The starting design is a 121-residue nanobody set against a bacterial enamine/imine deaminase. All structures and binding outcomes here come from computation, not measurement.

Target sequence: MIKRMPTSYGDVTLPACVVAGDYIFLSCHAGGHESADIIYQMEASFDSLGKSLESAGASFDDIVQINLYLKNIEDFRTARDVFYKYFKNGFPARMTTTTDFVSPPCLCMLDAIAYKQQNT

Starting design: QVQLVESGGALVQPGGSLRLSCAASGFAVSSDDMRWYRQAPGKEREWVAGILSLSGRTKYEDSVKGRFTISRDDARNTVYLQMNSLKPEDTAVYYCAKLQGTPGGIEILYWGQGTQVTVSS

Computed backbone of the complex, before any changes:
């Protein structure tokens, strides 16, 4: 069974996440673009991701794979260190890469795959 | 129905203080990133302060650091902006905003109607 969790802004072409059986596929999440502070944007991106996880009945501990997208490779260590705030019981598999974003102030984005067993 | 209603704007003297309120309905202020913006006559709207939904972390535009404090009262579903040591350049309409999402990395904000702050002797 596939469930598509909508966003609050009404764009049906981009769900917050898609639940397929025990797997949850999180769209890319970002935020904090009002400030050019990579730590702030990482925290905003994680906060947004956490809300989508909650809508699917999951938490950060359920993430098994995460992608970190960065505008500037120089931000890698600072951005990576923010992970300690969100992963207390082990870290997911991760790919980190650099890319340009459609929004010029964006410094980072996150997408993820979570696993949450759905049977009672 | 999402709604943001700002209040508390007034005429104050330089060096004075005001507290702005943003009463929210249709969502919990703890569930979305909340921000204050301001717009002076003839200028573009500019960000002033923000508070992240999950972590509660606050961030300020450089010209207001140390003078302005954003806070959130989850029980009253209200966001505040405490403004101290007000200057004439702080004169603006102040807007509360809710971050709705970032589709494709583009932020979509929901805006309140604004409240006027005037700093003049």
């Amino acid at each position: 069974m596939i469930k598509r969790m909508p966003t609050s802004y009404g764009d049906v072409t981009l769900p917050a996440c898609v639940v397929a059986g025990d797997y949850i596929f999180l769209s890319c999440h970002a935020g904090g673009h009002e400030s050019a502070d990579i730590i702030y944007q990482m925290e905003a991106s994680f906060d947004s991701l956490g809300k989508s996880l909650e809508s699917a009945g999951a938490s950060f501990d359920d993430i098994v794979q995460i992608n970190l997208y960065l505008k500037n490779i120089e931000d890698f260590r600072t951005a990576r260190d923010v992970f300690y705030k969100y992963f207390k019981n082990g870290f997911p598999a991760r790919m980190t890469t650099t890319t340009d974003f459609v929004s010029p102030p964006c410094l980072c984005m996150l997408d993820a795959i979570a696993y949450k067993q759905q049977n009672t | 129905q999402v709604q943001l209603v700002e209040s508390g704007g007034a005429l104050v003297q330089p060096g004075g203080s005001l507290r702005l309120s943003c009463a929210a309905s249709g969502f919990a202020v703890s569930s979305d990133d909340m921000r204050w913006y301001r717009q002076a006559p003839g200028k573009e709207r500019e960000w002033v302060a923000g508070i992240l939904s999950l972590s509660g972390r606050t961030k300020y535009e450089d010209s207001v650091k140390g003078r302005f404090t954003i806070s959130r009262d989850d029980a009253r579903n209200t966001v505040y902006l405490q403004m101290n040591s007000l200057k004439p350049e702080d004169t603006a309409v102040y807007y509360c905003a809710k971050l709705q999402g970032t589709p494709g990395g583009i932020e979509i904000l929901y805006w309140g109607q604004g409240t006027q702050v005037t700093v003049s002797s």

Numbering runs sequentially along each chain, not by an antibody scheme, and residues are the binder's unless marked as the target's. CDR2 lies along a target helix, with Leu52 against target Tyr40, Glu43 and Ala44. Arg35, Arg57 and Lys59 form salt bridges with target Glu34, Glu43 and Asp37, respectively, while Asp33 sits near target Asp47. CDR3 reaches across the neighbouring target loops. Each step mutates the parent, the best design so far.

Step 1 is Thr102Gly, predicted to perform better against the target than the parent. Threonine touches target Ala30 and hydrogen-bonds to its backbone, whereas glycine pairs with it backbone to backbone. Gln100 gains hydrogen bonds to target Ser8, though some other CDR3 contacts go. Dropping the side chain may let the two main chains fit more comfortably. The mutation is kept.

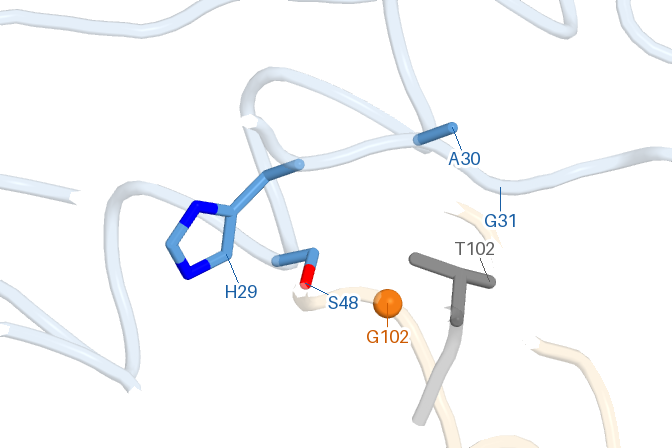
Thr102Gly near target His29, Ala30, Gly31 and Ser48, with the old side chain gray, the new residue orange and the target blue. Each close-up shows one of several predicted models, with close polar atoms joined by dashes; the text goes by what most predictions agree on, which may be fewer bonds.

Step 2: if Arg35His, Gly104Lys and Glu107Thr are made, binding is expected to be far worse. His35 still touches target Glu34 but lacks the salt bridge. Lys104 gives up glycine's backbone bond to target Cys28, and Thr107 loses the hydrogen bonds to target Gly32 and His33. Any of these polar losses could matter. The parent stays.

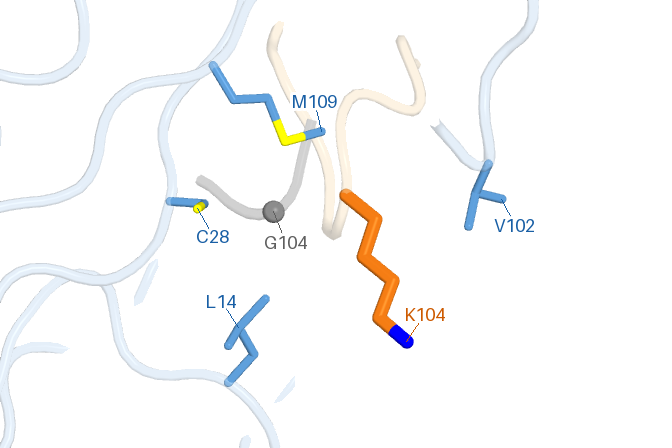
Gly104Lys among target Leu14, Cys28, Val102 and Met109.

Step 3 gives the Ile108Ser variant, modelled as associating more readily than the parent. Isoleucine rests on target Tyr9, while serine has no lasting contact. Gly105 gains a backbone hydrogen bond to target His33 and Ile106 meets target Val102, as Gln100 loses contacts with target Ser8. The benefit may come from the loop resettling. Ser108 is carried forward.

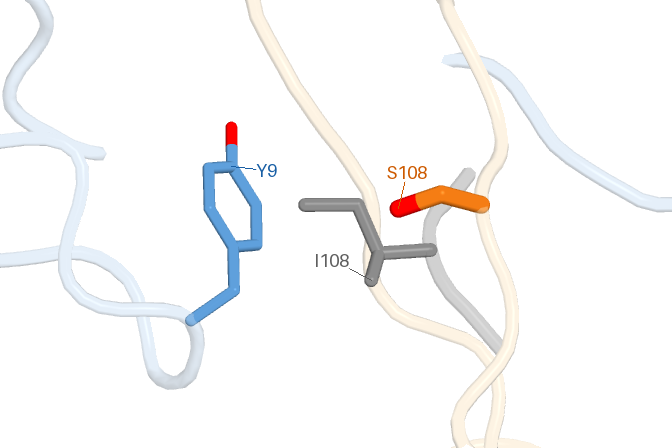
Ile108Ser beside target Tyr9.

Step 4: according to the model, Asp33Pro, Ser53Ala and Pro103Val together likely enhance binding. Pro33 replaces a like-charge pairing with packing against target Asp47. Ala53 trades serine's contacts with target Lys51 for a backbone bond to that same aspartate. Where Pro103 touches target Leu14, valine also reaches target Thr7, Tyr9, Ala16 and His29, and its backbone bonds to the tyrosine.

The pose shifts, bringing Leu54 onto target Phe60 and Tyr86 and Asp32 into a salt bridge with target Lys51. Relieved repulsion and fuller packing are both plausible causes, but cannot be separated. All three mutations are kept.

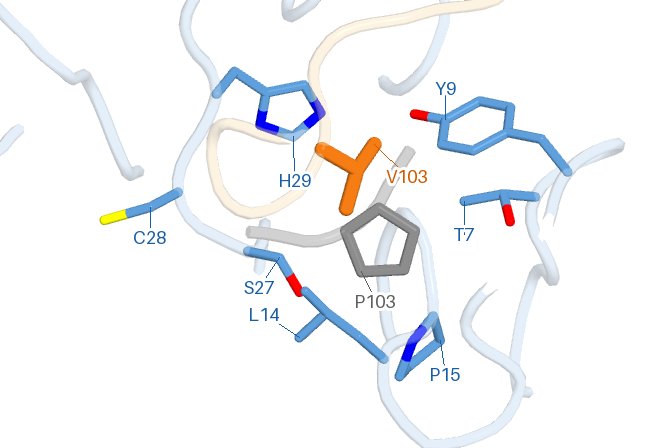
Pro103Val near target Thr7, Tyr9, Leu14 and His29, with the old binder laid onto the new pose.

Step 5 flags Asp32Tyr, Leu99Val and Gln100Val for a possible gain in predicted affinity. Tyr32 lies against target Lys51 in place of the salt bridge. Val99, like leucine, makes no steady contact, and Val100 leaves target Tyr9 to graze target Ser8. A backbone bond to target Ser48 passes from Gly102 to Gly101. These exchanges do not clearly explain the gain. This variant becomes the parent.

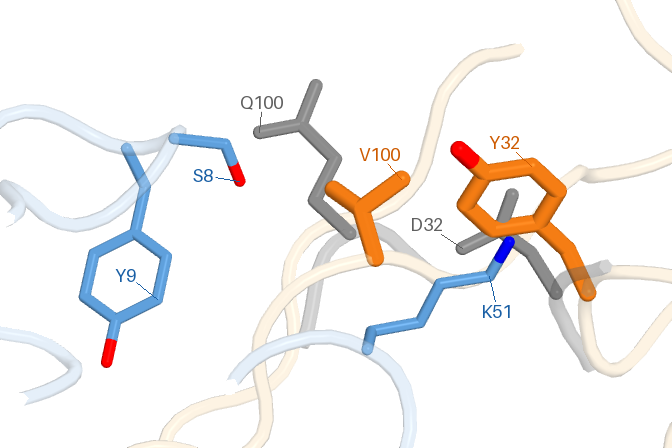
Gln100Val and Asp32Tyr with target Ser8, Tyr9 and Lys51.

Step 6 is Ile106Phe, computed to perform about on par with the parent. The side chain moves from target Tyr9 to target Val102, perhaps swapping one hydrophobic contact for another of similar worth. Ile106 stays.

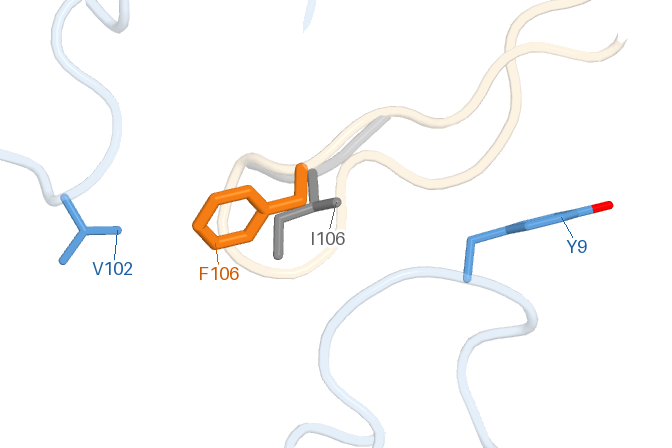
Ile106Phe with target Tyr9 and Val102.

Step 7: if Gly102Thr is made, the nanobody is predicted to bind worse. Threonine keeps the backbone bond to target Ala30 and adds contacts with target Ala30, Gly31 and Ser48, but Gly101 loses its bond to that serine. As in step 1, glycine is preferred, suggesting that loop shape matters more here than added contacts. The parent stays.

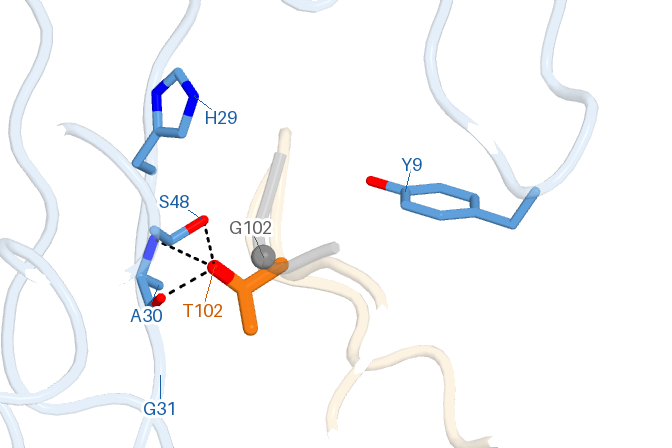
Gly102Thr near target Ala30, Gly31 and Ser48.

Step 8 gives the Leu54Phe variant, expected to associate far less readily than the parent. Phenylalanine holds on to target Asp47 but loses leucine's packing with target Phe60 and Tyr86. The rigid ring probably cannot settle where the branched side chain does. Leu54 stays.

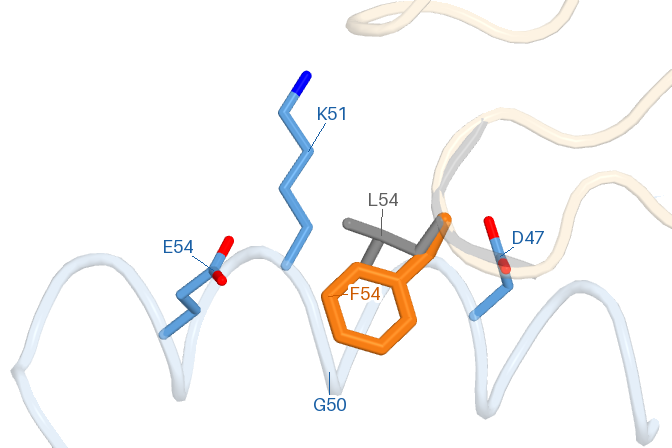
Leu54Phe near target Asp47, Gly50, Lys51 and Glu54, with the old binder laid onto the new pose.

Step 9: by the model's account, Gly102Lys likely diminishes binding sharply. Lysine only brushes target Tyr9, and the backbone bond to target Ala30 disappears, along with Gly101's bond to target Ser48. A long, charged side chain seems incompatible with this close approach. The mutation is dropped.

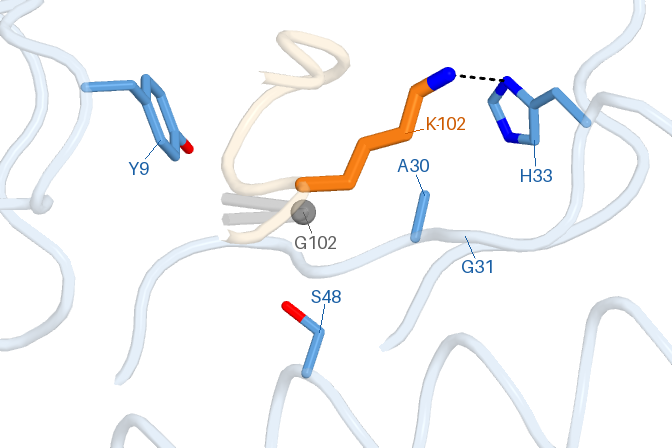
Gly102Lys near target Tyr9, Ala30 and Ser48.

Step 10 flags Arg57Lys, Val100Pro and Gly102Val for a possible large loss of predicted affinity. Lys57 retains the salt bridge to target Glu43 but not arginine's packing against target Ile39 and Tyr40. Pro100 engages target Ser8 and Tyr9, and Val102 keeps the backbone bond to target Ala30. Further off, Tyr32, Pro33 and Leu54 each lose a packing partner. No single mutation can be blamed, and none is kept.

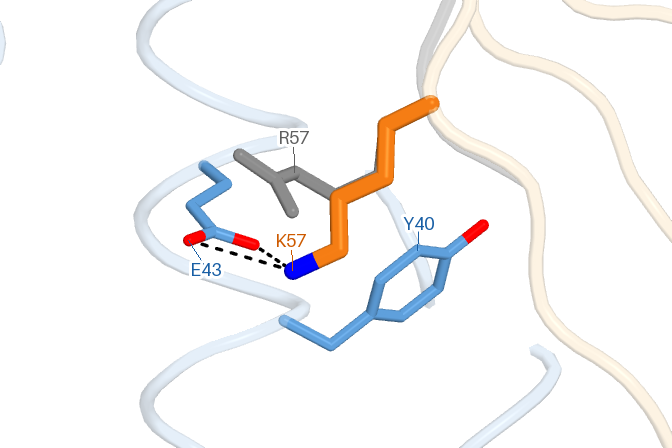
Arg57Lys beside target Tyr40 and Glu43, with the old binder laid onto the new pose.

Step 11 combines Ala53Lys, Val100Tyr and Gly105Trp, and is predicted to perform far worse than the parent. Lys53 gains a salt bridge to target Glu54 but approaches the like-charged target Lys51. Replacing residues that only skim the surface, Tyr100 leans on target Tyr9 and Trp105 on target Val102 and Ser103. Repulsion or crowding may outweigh the new contacts. The parent stays.

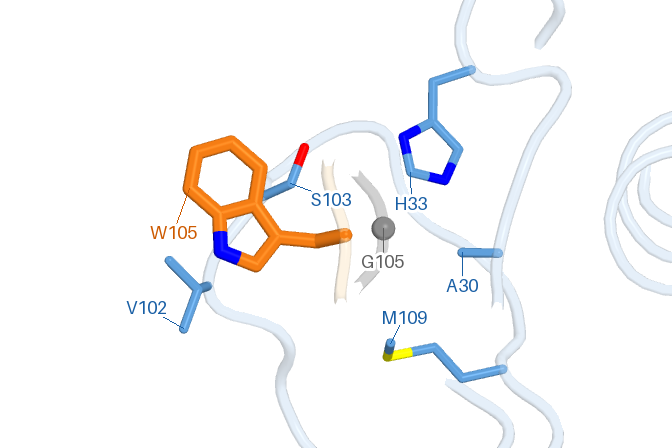
Gly105Trp near target His33, Val102, Ser103 and Met109.

Step 12: with Tyr32Trp, Val103Ile and Ser108Arg, binding is expected to be much worse. Trp32 moves from target Lys51 to target Ser8. Ile103 reproduces valine's contacts, and Arg108, like serine, hardly reaches target Tyr9. The damage may be indirect, since Pro33 comes off target Asp47 and Leu54 off target Phe60 and Tyr86. All three are dropped.

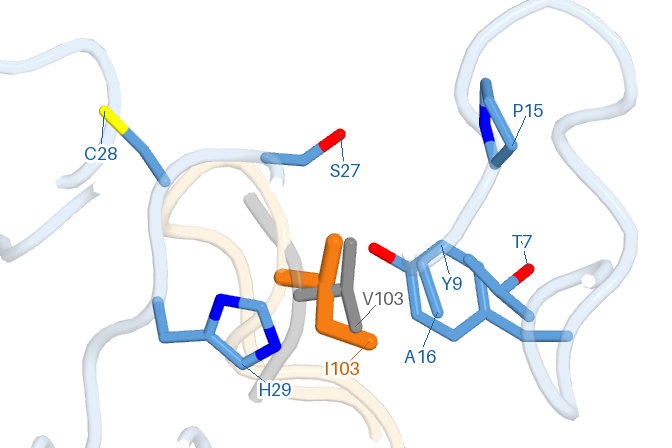
Val103Ile among target Thr7, Tyr9, Ala16 and His29.

Step 13 brings Pro33Lys, Ile106Leu and Glu107Leu, a variant modelled as associating far less readily. Lys33 leaves target Asp47 for target Ala44 and Ser48, while Leu106 keeps target Tyr9 and adds target Asp11. Leu107 loses glutamate's contact with target Gly31 and its hydrogen bond to target Gly32, which a nonpolar side chain cannot supply. That may contribute, though it is not isolated. The parent stays.

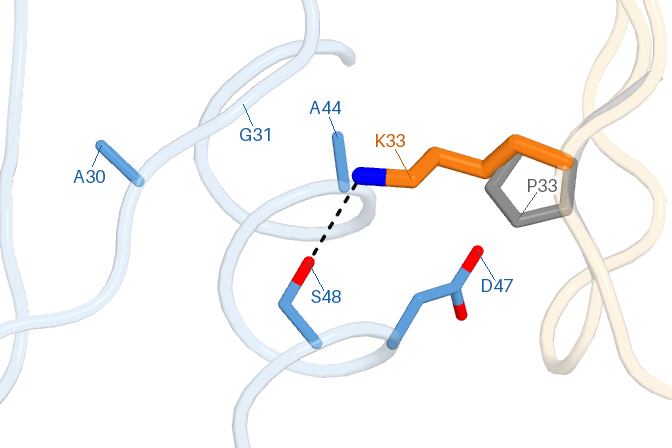
Pro33Lys near target Ala44, Asp47 and Ser48.

Step 14: the model indicates that Tyr32Trp, Leu52Trp and Thr58Ile likely weaken binding greatly. Trp32 keeps target Lys51 and adds target Ser8, Trp52 exchanges target Glu43 for target Asp47, and position 58 still has no stable contact. Pro33 loses target Asp47, Leu54 loses target Tyr86, and Ser55 loses its hydrogen bond to target Glu43. The bulky rings may disturb the fit along the helix. None is kept.

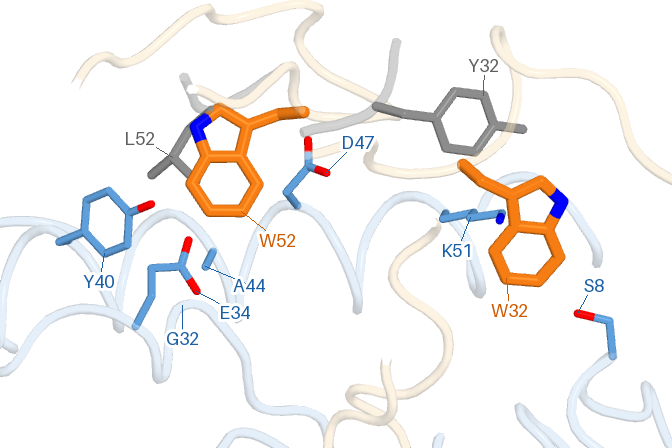
Leu52Trp and Tyr32Trp with target Ser8, Tyr40, Ala44, Asp47 and Lys51.

Step 15 flags Ser31Ile for a possible steep drop in computed affinity. Serine scarcely meets target Lys51, whereas isoleucine bonds to it through the backbone, and Pro33 loses its packing against target Asp47. These small changes do not explain so large a drop. Ser31 stays.

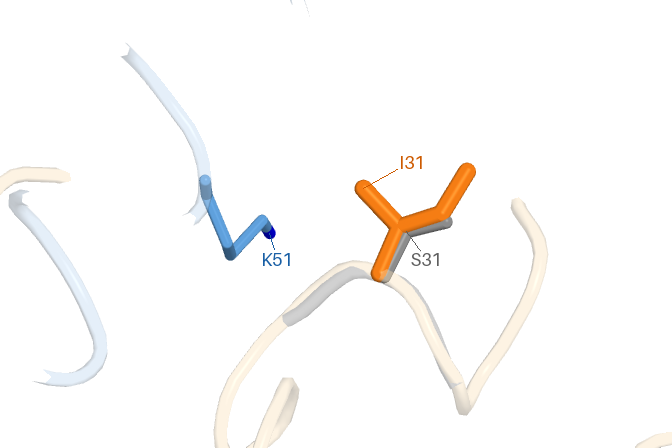
Ser31Ile beside target Lys51, with the old binder laid onto the new pose.

The best design overall is the one from step 5, predicted to bind far better than the start and with a confidently modelled interface. It carries Asp32Tyr, Asp33Pro, Ser53Ala, Leu99Val, Gln100Val, Thr102Gly, Pro103Val and Ile108Ser.

Final design: QVQLVESGGALVQPGGSLRLSCAASGFAVSSYPMRWYRQAPGKEREWVAGILALSGRTKYEDSVKGRFTISRDDARNTVYLQMNSLKPEDTAVYYCAKVVGGVGGIESLYWGQGTQVTVSS

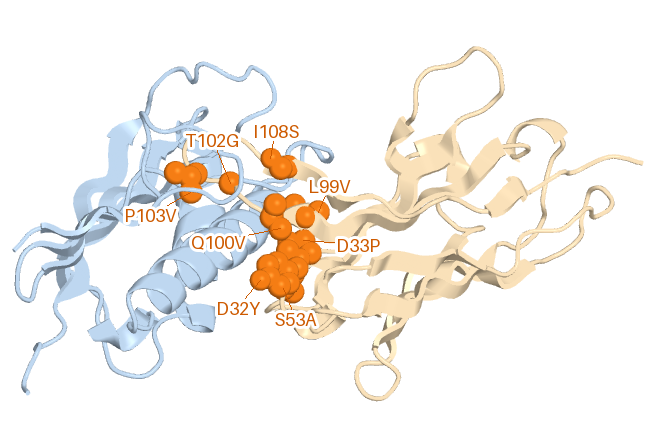
The final complex, with the target pale blue, the binder pale orange and side chains that differ from the start as orange spheres.

Along the target helix, the predictions favor moderately sized nonpolar side chains: Leu52 on target Tyr40 and Ala44, Leu54 reaching target Phe60 and Tyr86, and uncharged Pro33 against target Asp47. Beside them, Tyr32 covers target Lys51, and basic Arg35, Arg57 and Lys59 answer the target's acidic residues. In CDR3 they favor glycines at 102 and 104 for backbone pairing with target Ala30 and Cys28, a compact hydrophobic Val103, a hydrogen-bond acceptor at 107 and serine over isoleucine at 108. Position 106 accepts isoleucine or phenylalanine.

Single mutations argue against threonine or lysine at 102, phenylalanine at 54 and isoleucine at 31. Combined mutations suggest, less firmly, avoiding tryptophan at 32, 52 and 105, and any change that pulls Pro33 or Leu54 from its partners.